The target was an apolipoprotein A1/A4/E domain protein from Rhodobacterales, or possibly one domain of it. Its binding site was a largely helical surface, with hydrophobic patches bordered by polar and charged side chains.

The target's sequence was: MTTFSEFVQKAKDDYTRVEDELKSFEQKVKDAGDATDKWTQEQVTKLQSDLQEAKDKVTDLADRIQKEGEDAVTDAHDQAKNHWEALHAAVAAYRDHLDKSVA

The starting design, an 80-residue minibinder, was: SSDEEEIERLIRRLGRVLRRKGVSIGRTLLRRFRDKMAERMARESGMSPEDFIDFLRELIEVAEEDPKEAIETILIVLIQ

Co-folded model of the target and the binder:
Amino acid sequence: MTTFSEFVQKAKDDYTRVEDELKSFEQKVKDAGDATDKWTQEQVTKLQSDLQEAKDKVTDLADRIQKEGEDAVTDAHDQAKNHWEALHAAVAAYRDHLDKSVA
Amino acid sequence: SSDEEEIERLIRRLGRVLRRKGVSIGRTLLRRFRDKMAERMARESGMSPEDFIDFLRELIEVAEEDPKEAIETILIVLIQ
């Protein structure tokens, strides 16, 4: 688990950082309970689902490269990158919302 | 530099291992991967050439055991 795990984790740093942050947000919403509205409670779950979709896109691309070679991936890679960037922005916006809503 | 030469050698080895495992991978994806990692080293003081060399050696070992996991790792780097 030692050196290899650390290097894999460095390559996945942003995914892991977002995943851990969303878990922290989920806990804050649970702790706040009735102090948060329904949208705030449901949105963190949606962002977690969107993160899982981003991970699934990478798995699907890797499968396609393994089966069909790298020529299969040009448009799908751009779409995965765009999805990741949108997710990262949405998480940042939610963080700002949560900081203002759960004071 | 000798680190740049070692990185190039390891990138070529990674490609050879993946092709031996039946993955039709050319120079385009591996060059983009190398360039993305070089960009990160230039921007992030926490990643040295030695770190990248160590990572490449482990990635080659991963490619020998699980080529799909190696490809996933390359893609994650490219997407971020």

Nothing here was assayed: every structure and every effect on binding came from a model.

At the outset, the binder's third helix lay against target Phe4 and Phe7. Its fourth helix ran past target Ala62 and Ile65 toward Trp84, and the loop before its second helix hydrogen-bonded to target Glu70. Every swap was made in the binder, on the running best, which began as this design.

The first trial changed isoleucine 79 to tryptophan, and the predicted interface was less stable. Ile79 had rested against target Ala80 and Trp84, whereas the variant could not be placed with confidence. Perhaps the large indole ring did not fit there. Isoleucine stayed.

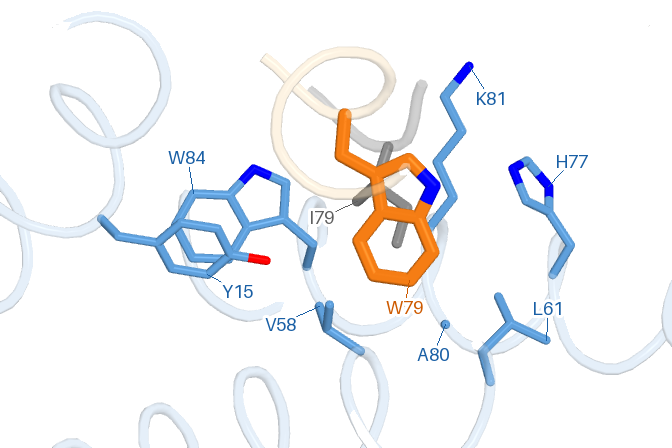
Isoleucine 79 to tryptophan near target Ala80, Lys81 and Trp84, with the old side chain gray, the new one orange and target residues blue. Dashes in these pictures mark polar contacts in a single prediction; the text follows the consensus of the predictions, so the two can differ.

Next came arginine 27 to threonine, arginine 32 to phenylalanine and phenylalanine 52 to valine, together giving a far better binder in the prediction. Arg32 had hydrogen-bonded to target His77, while Phe32 packed against both His77 and Val73, plausibly giving that patch a better nonpolar cover. Position 27 only grazed target Glu70 before and after, and position 52 had no lasting contact. Nearby, binder Thr28 gained hydrogen bonds to Glu70 as Leu29 lost one, and binder Gln80 lost its bond to the backbone of target Ala11. No single swap could take the credit, and all three entered the running best.

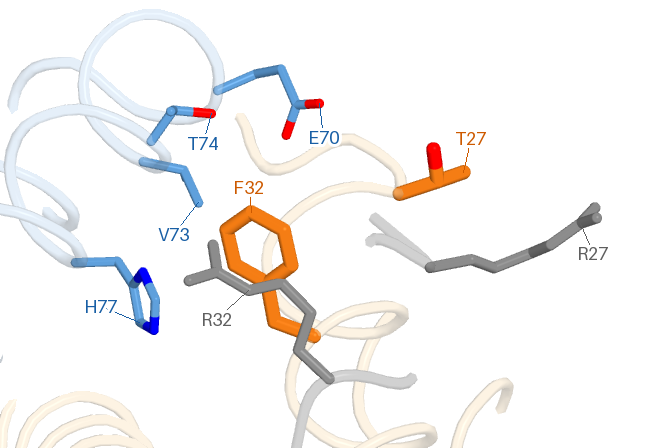
Arginine 32 to phenylalanine and arginine 27 to threonine, with target Glu70, Val73 and His77.

Against that baseline, leucine 18 to phenylalanine, methionine 37 to leucine and valine 77 to leucine lowered the computed affinity. Position 18 stayed clear of the target. Leu37 leaned on target Phe7, which methionine had only brushed, and Leu77 kept valine's contact with Phe7 while adding Ala11. The extra packing did not explain the decline, and the set was dropped.

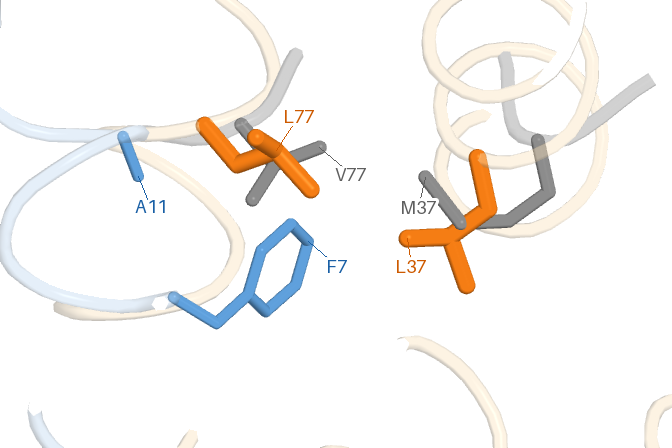
Valine 77 to leucine and methionine 37 to leucine, with target Phe7 and Ala11.

With threonine 73 to isoleucine, the modelled association seemed to deteriorate sharply. Thr73 had touched target Phe4, while isoleucine met Val8 instead, and binder Gln80 regained its bond to target Ala11. A larger, wholly nonpolar side chain may have sat awkwardly here, although the contacts gave no clear cause. Threonine was kept.

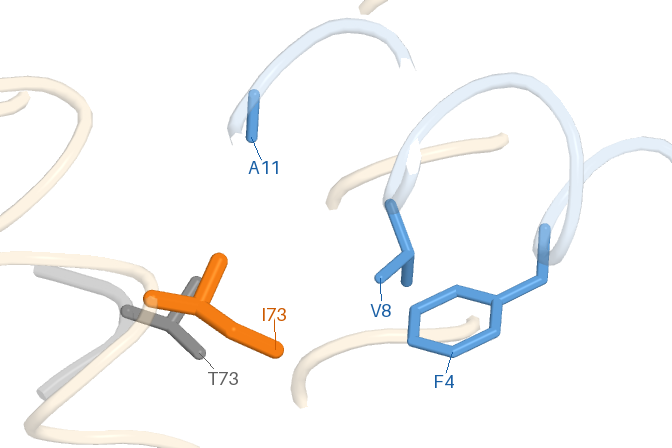
Threonine 73 to isoleucine, with target Phe4, Val8 and Ala11.

Per the model, isoleucine 25 to tyrosine, phenylalanine 32 to threonine and aspartate 51 to valine probably cut affinity severely. Ile25 had skimmed target Ile65, Glu70 and Val73, Phe32 had covered Val73 and His77, and Asp51 had just reached Met1. The variant had no reliable pose. Losing the aromatic cover was one possible cause, but the swaps could not be separated, and none was retained.

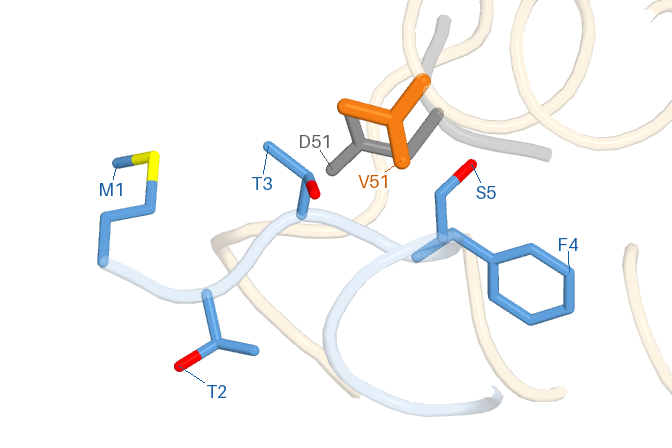
Aspartate 51 to valine, with the target's Met1 through Ser5.

Following methionine 37 to leucine on its own, predicted binding was enhanced. Methionine had brushed target Phe7, and leucine made no regular contact, so the benefit was presumably indirect, perhaps through the binder's own packing. Binder Phe55, Leu59 and Thr73 left target Phe4. Meanwhile Phe55 gained target Val8, Ile76 gained Tyr15, and Gln80 bonded to the Ala11 backbone again. Leu37 joined the running best, which suggested that the earlier set containing it had suffered from its other swaps or from the combination.

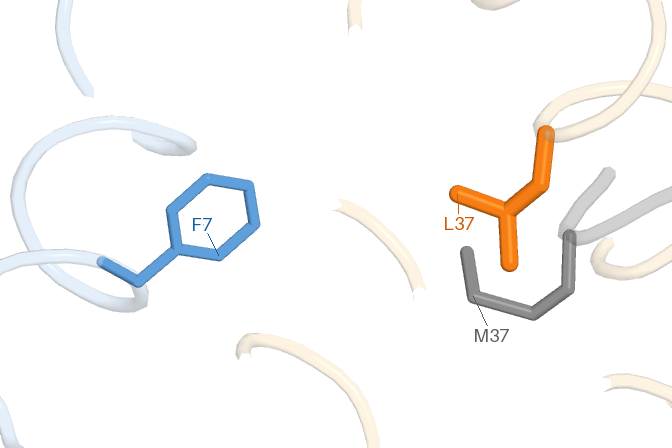
Methionine 37 to leucine, with target Phe7.

After methionine 47 to isoleucine, isoleucine 76 to methionine and glutamine 80 to asparagine, the computed interface was much less stable. Met47 had lain on target Phe7, Ile76 on Lys12 and Tyr15, and Gln80 had hydrogen-bonded to the backbone at Ala11 and Asp14. With all three altered, the model found no convincing placement, and the running best stood.

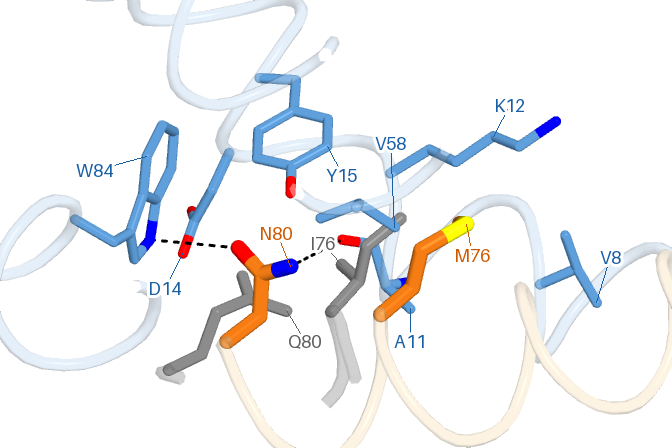
Glutamine 80 to asparagine and isoleucine 76 to methionine, with target Ala11, Lys12, Asp14 and Tyr15.

With methionine 47 to isoleucine, valine 77 to leucine and glutamine 80 to asparagine installed, the binder was predicted to be far inferior. Ile47 still met target Phe7, and Leu77 pressed on Ala11, which valine had only grazed. Asn80, however, lost both backbone hydrogen bonds, and binder Phe32 slipped off target Val73. Those losses may have contributed, and the swaps were discarded.

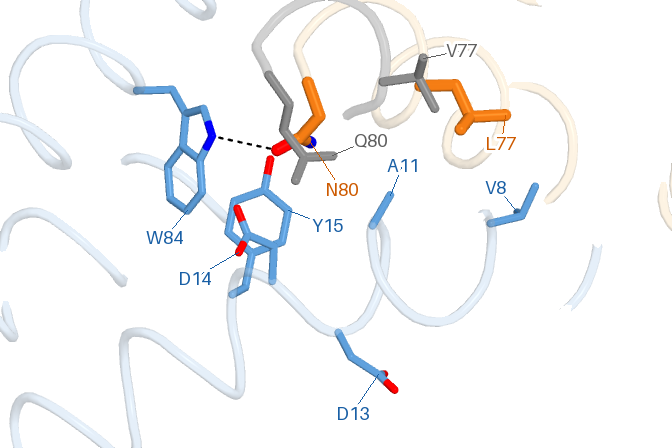
Glutamine 80 to asparagine and valine 77 to leucine, with target Ala11, Asp14 and Tyr15.

Relative to the running best, threonine 73 to isoleucine, valine 77 to leucine and leucine 78 to isoleucine reduced the expected affinity. Ile73 packed on target Phe4 and Val8, where threonine had lightly touched Val8 and Lys12. Position 77 still grazed target Ala11, position 78 still met His77, and binder Phe55 lost Val8. The result echoed the earlier trial of Ile73 without isolating it, and nothing was carried forward.

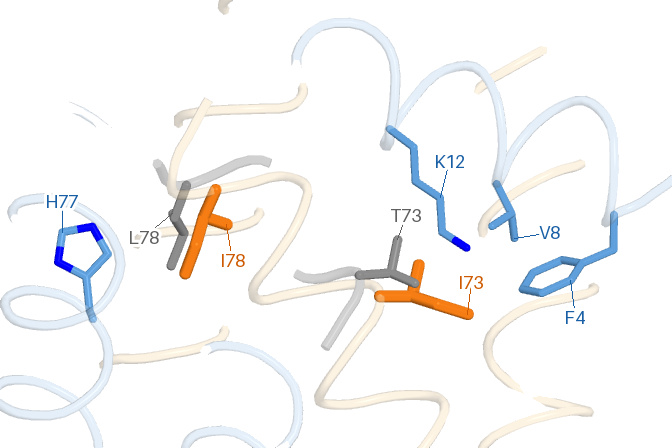
Threonine 73 to isoleucine and leucine 78 to isoleucine, with target Phe4, Val8, Lys12 and His77.

With glutamine 80 to asparagine alone, the association seemed to weaken in the model. Asparagine touched target Ala11 but made neither of glutamine's hydrogen bonds. It carries the same amide on a side chain one carbon shorter, so reach was the likely problem. Glutamine remained.

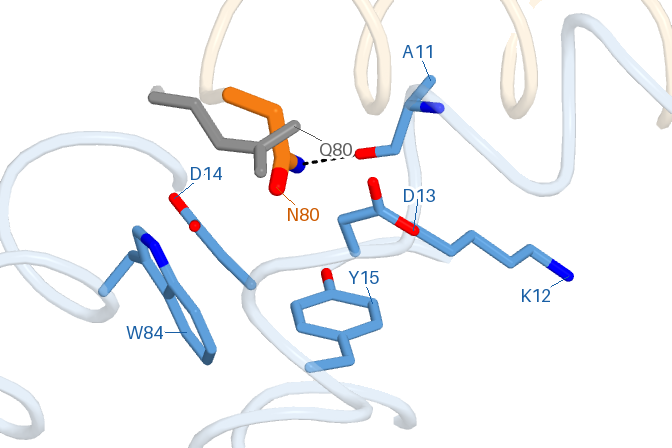
Glutamine 80 to asparagine, with target Ala11, Asp14 and Tyr15.

According to the model, lysine 36 to glutamine probably lowered affinity a great deal. Lys36 had sat near target Lys81, a pairing of like charges, and glutamine had no steady partner. Binder Ile79 gained target Tyr15 while Phe55 lost Val8. Removing a repulsion might have been expected to help, so the contacts left this unexplained. Lysine stayed.

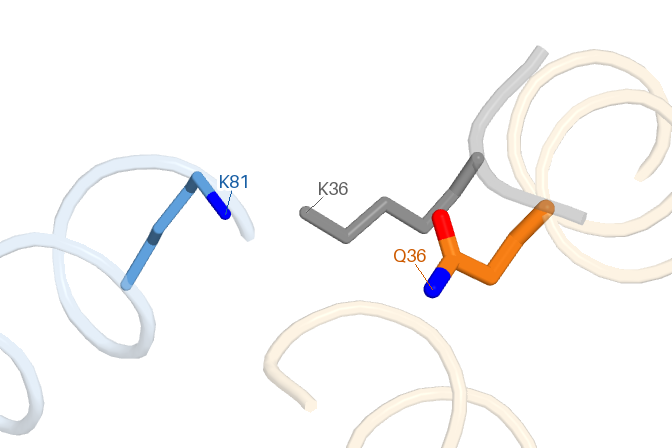
Lysine 36 to glutamine, with target Lys81.

Following leucine 59 to methionine, computed binding was greatly reduced. Leucine had been in slight contact with target Val8, whereas methionine reached Phe4, and binder Phe55 again lost Val8. The longer, more flexible side chain may have disturbed the seating of the third helix, and it was not adopted.

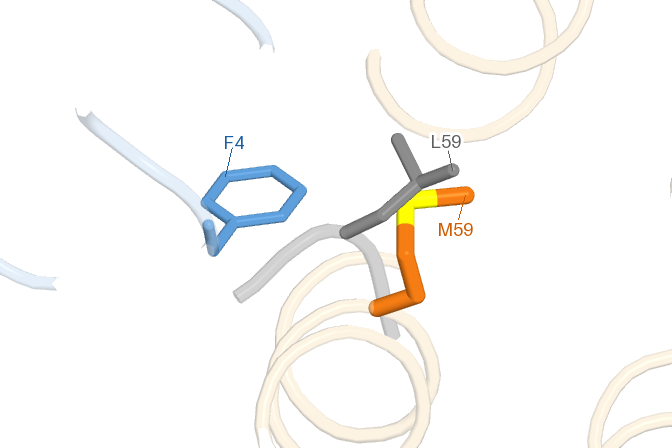
Leucine 59 to methionine, with target Phe4.

The modelled interface after isoleucine 76 to methionine was less stable. Methionine kept isoleucine's contacts with target Lys12 and Tyr15 and added Val58. A compact, branched side chain perhaps fitted better, or cost less freedom of motion on binding. Ile76 was retained.

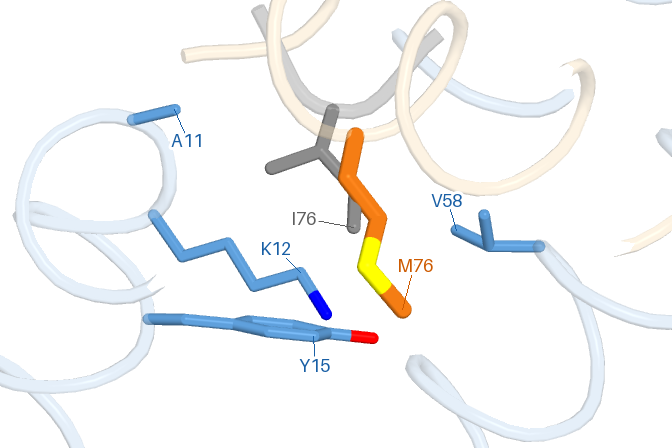
Isoleucine 76 to methionine, with target Lys12, Tyr15 and Val58.

With glutamate 58 to phenylalanine in place, the binder was predicted to be about equivalent. Glutamate had touched target Phe4 and Ser5, and the ring touched only Phe4. Binder Lys68 gained target Thr59, while Phe55 lost Val8, so that loss alone was unlikely to explain the earlier declines. The running best kept its glutamate.

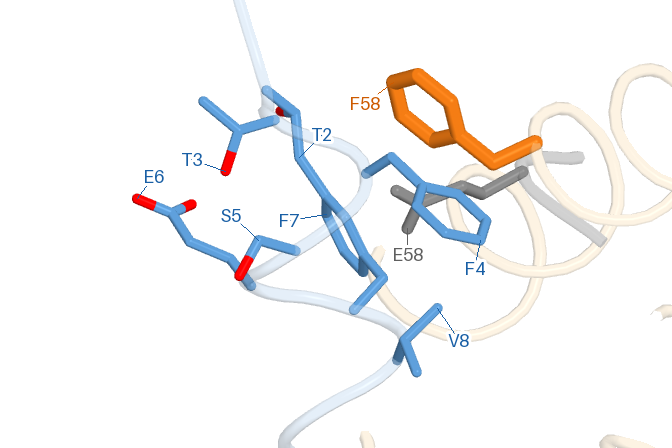
Glutamate 58 to phenylalanine, with target Phe4, Ser5 and Phe7.

Compared with the running best, methionine 47 to serine lowered predicted affinity steeply. Met47 had extended from a loop onto target Phe7, and the variant's position on the target was uncertain. Small, polar serine presumably could not supply that hydrophobic contact, so methionine stayed.

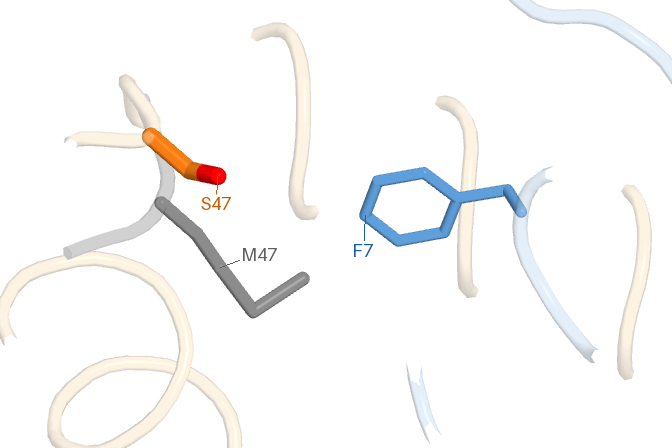
Methionine 47 to serine near target Phe7, with the variant laid onto the earlier design's pose.

With lysine 36 to leucine, the computed association seemed to deteriorate badly. Lysine had been close to target Lys81, and the variant gave no trustworthy pose. Since polar and nonpolar replacements had both fared poorly, lysine's charge or length may have mattered in a way the contacts did not show. It was kept.

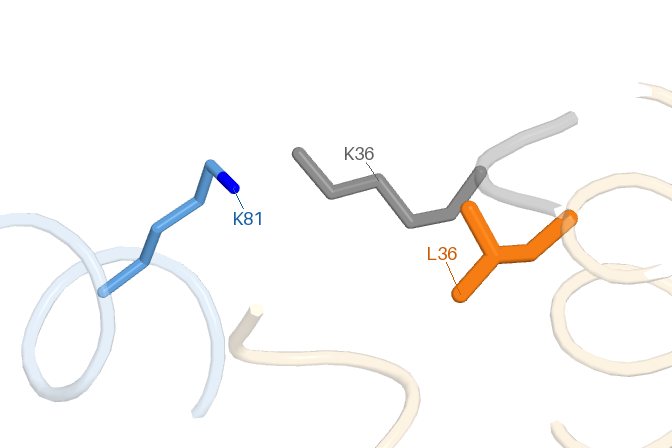
Lysine 36 to leucine, with target Lys81.

The best design overall therefore carried Thr27, Phe32, Leu37 and Val52. It was predicted to bind far better than the start, with a confidently modelled interface.

Its sequence was: SSDEEEIERLIRRLGRVLRRKGVSIGTTLLRFFRDKLAERMARESGMSPEDVIDFLRELIEVAEEDPKEAIETILIVLIQ

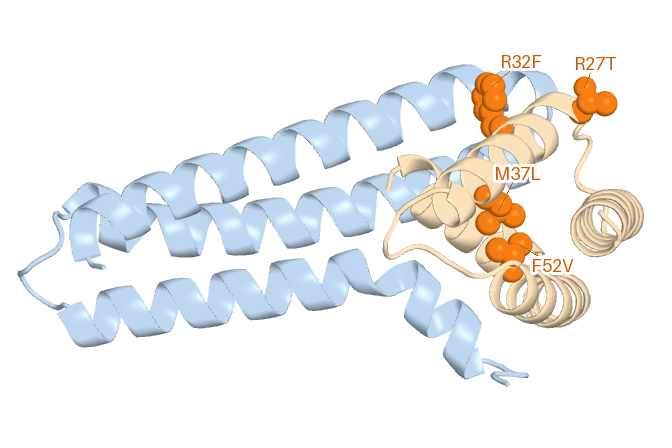
The final complex, with the target pale blue, the binder pale orange and the side chains that differ from the start as orange spheres.

So what did this target want? The predictions favored hydrophobic binder side chains of the right shape: Met47 on target Phe7, Ile76 on Lys12 and Tyr15, and Ile79 by Ala80 and Trp84. They also favored Phe32 over target Val73 and His77, though it was never tested alone. At position 80 they preferred an amide long enough to reach the target's backbone.

Other parts of the modelled interface were never varied. Binder Phe55, Ile71 and Leu75 supplied nonpolar packing, Ser24, Gly26 and Thr28 hydrogen-bonded to target Glu70, Lys68 paired with target Asp63, and Glu72 bonded to target Thr59.

The predictions also favored leucine at 37, lysine at 36 and threonine at 73, for less evident reasons, while position 58 tolerated an aromatic ring. They argued against tryptophan at 79, methionine at 59 or 76, serine at 47 and asparagine at 80. An added contact or a relieved charge clash was not, by itself, a sign of better predicted binding.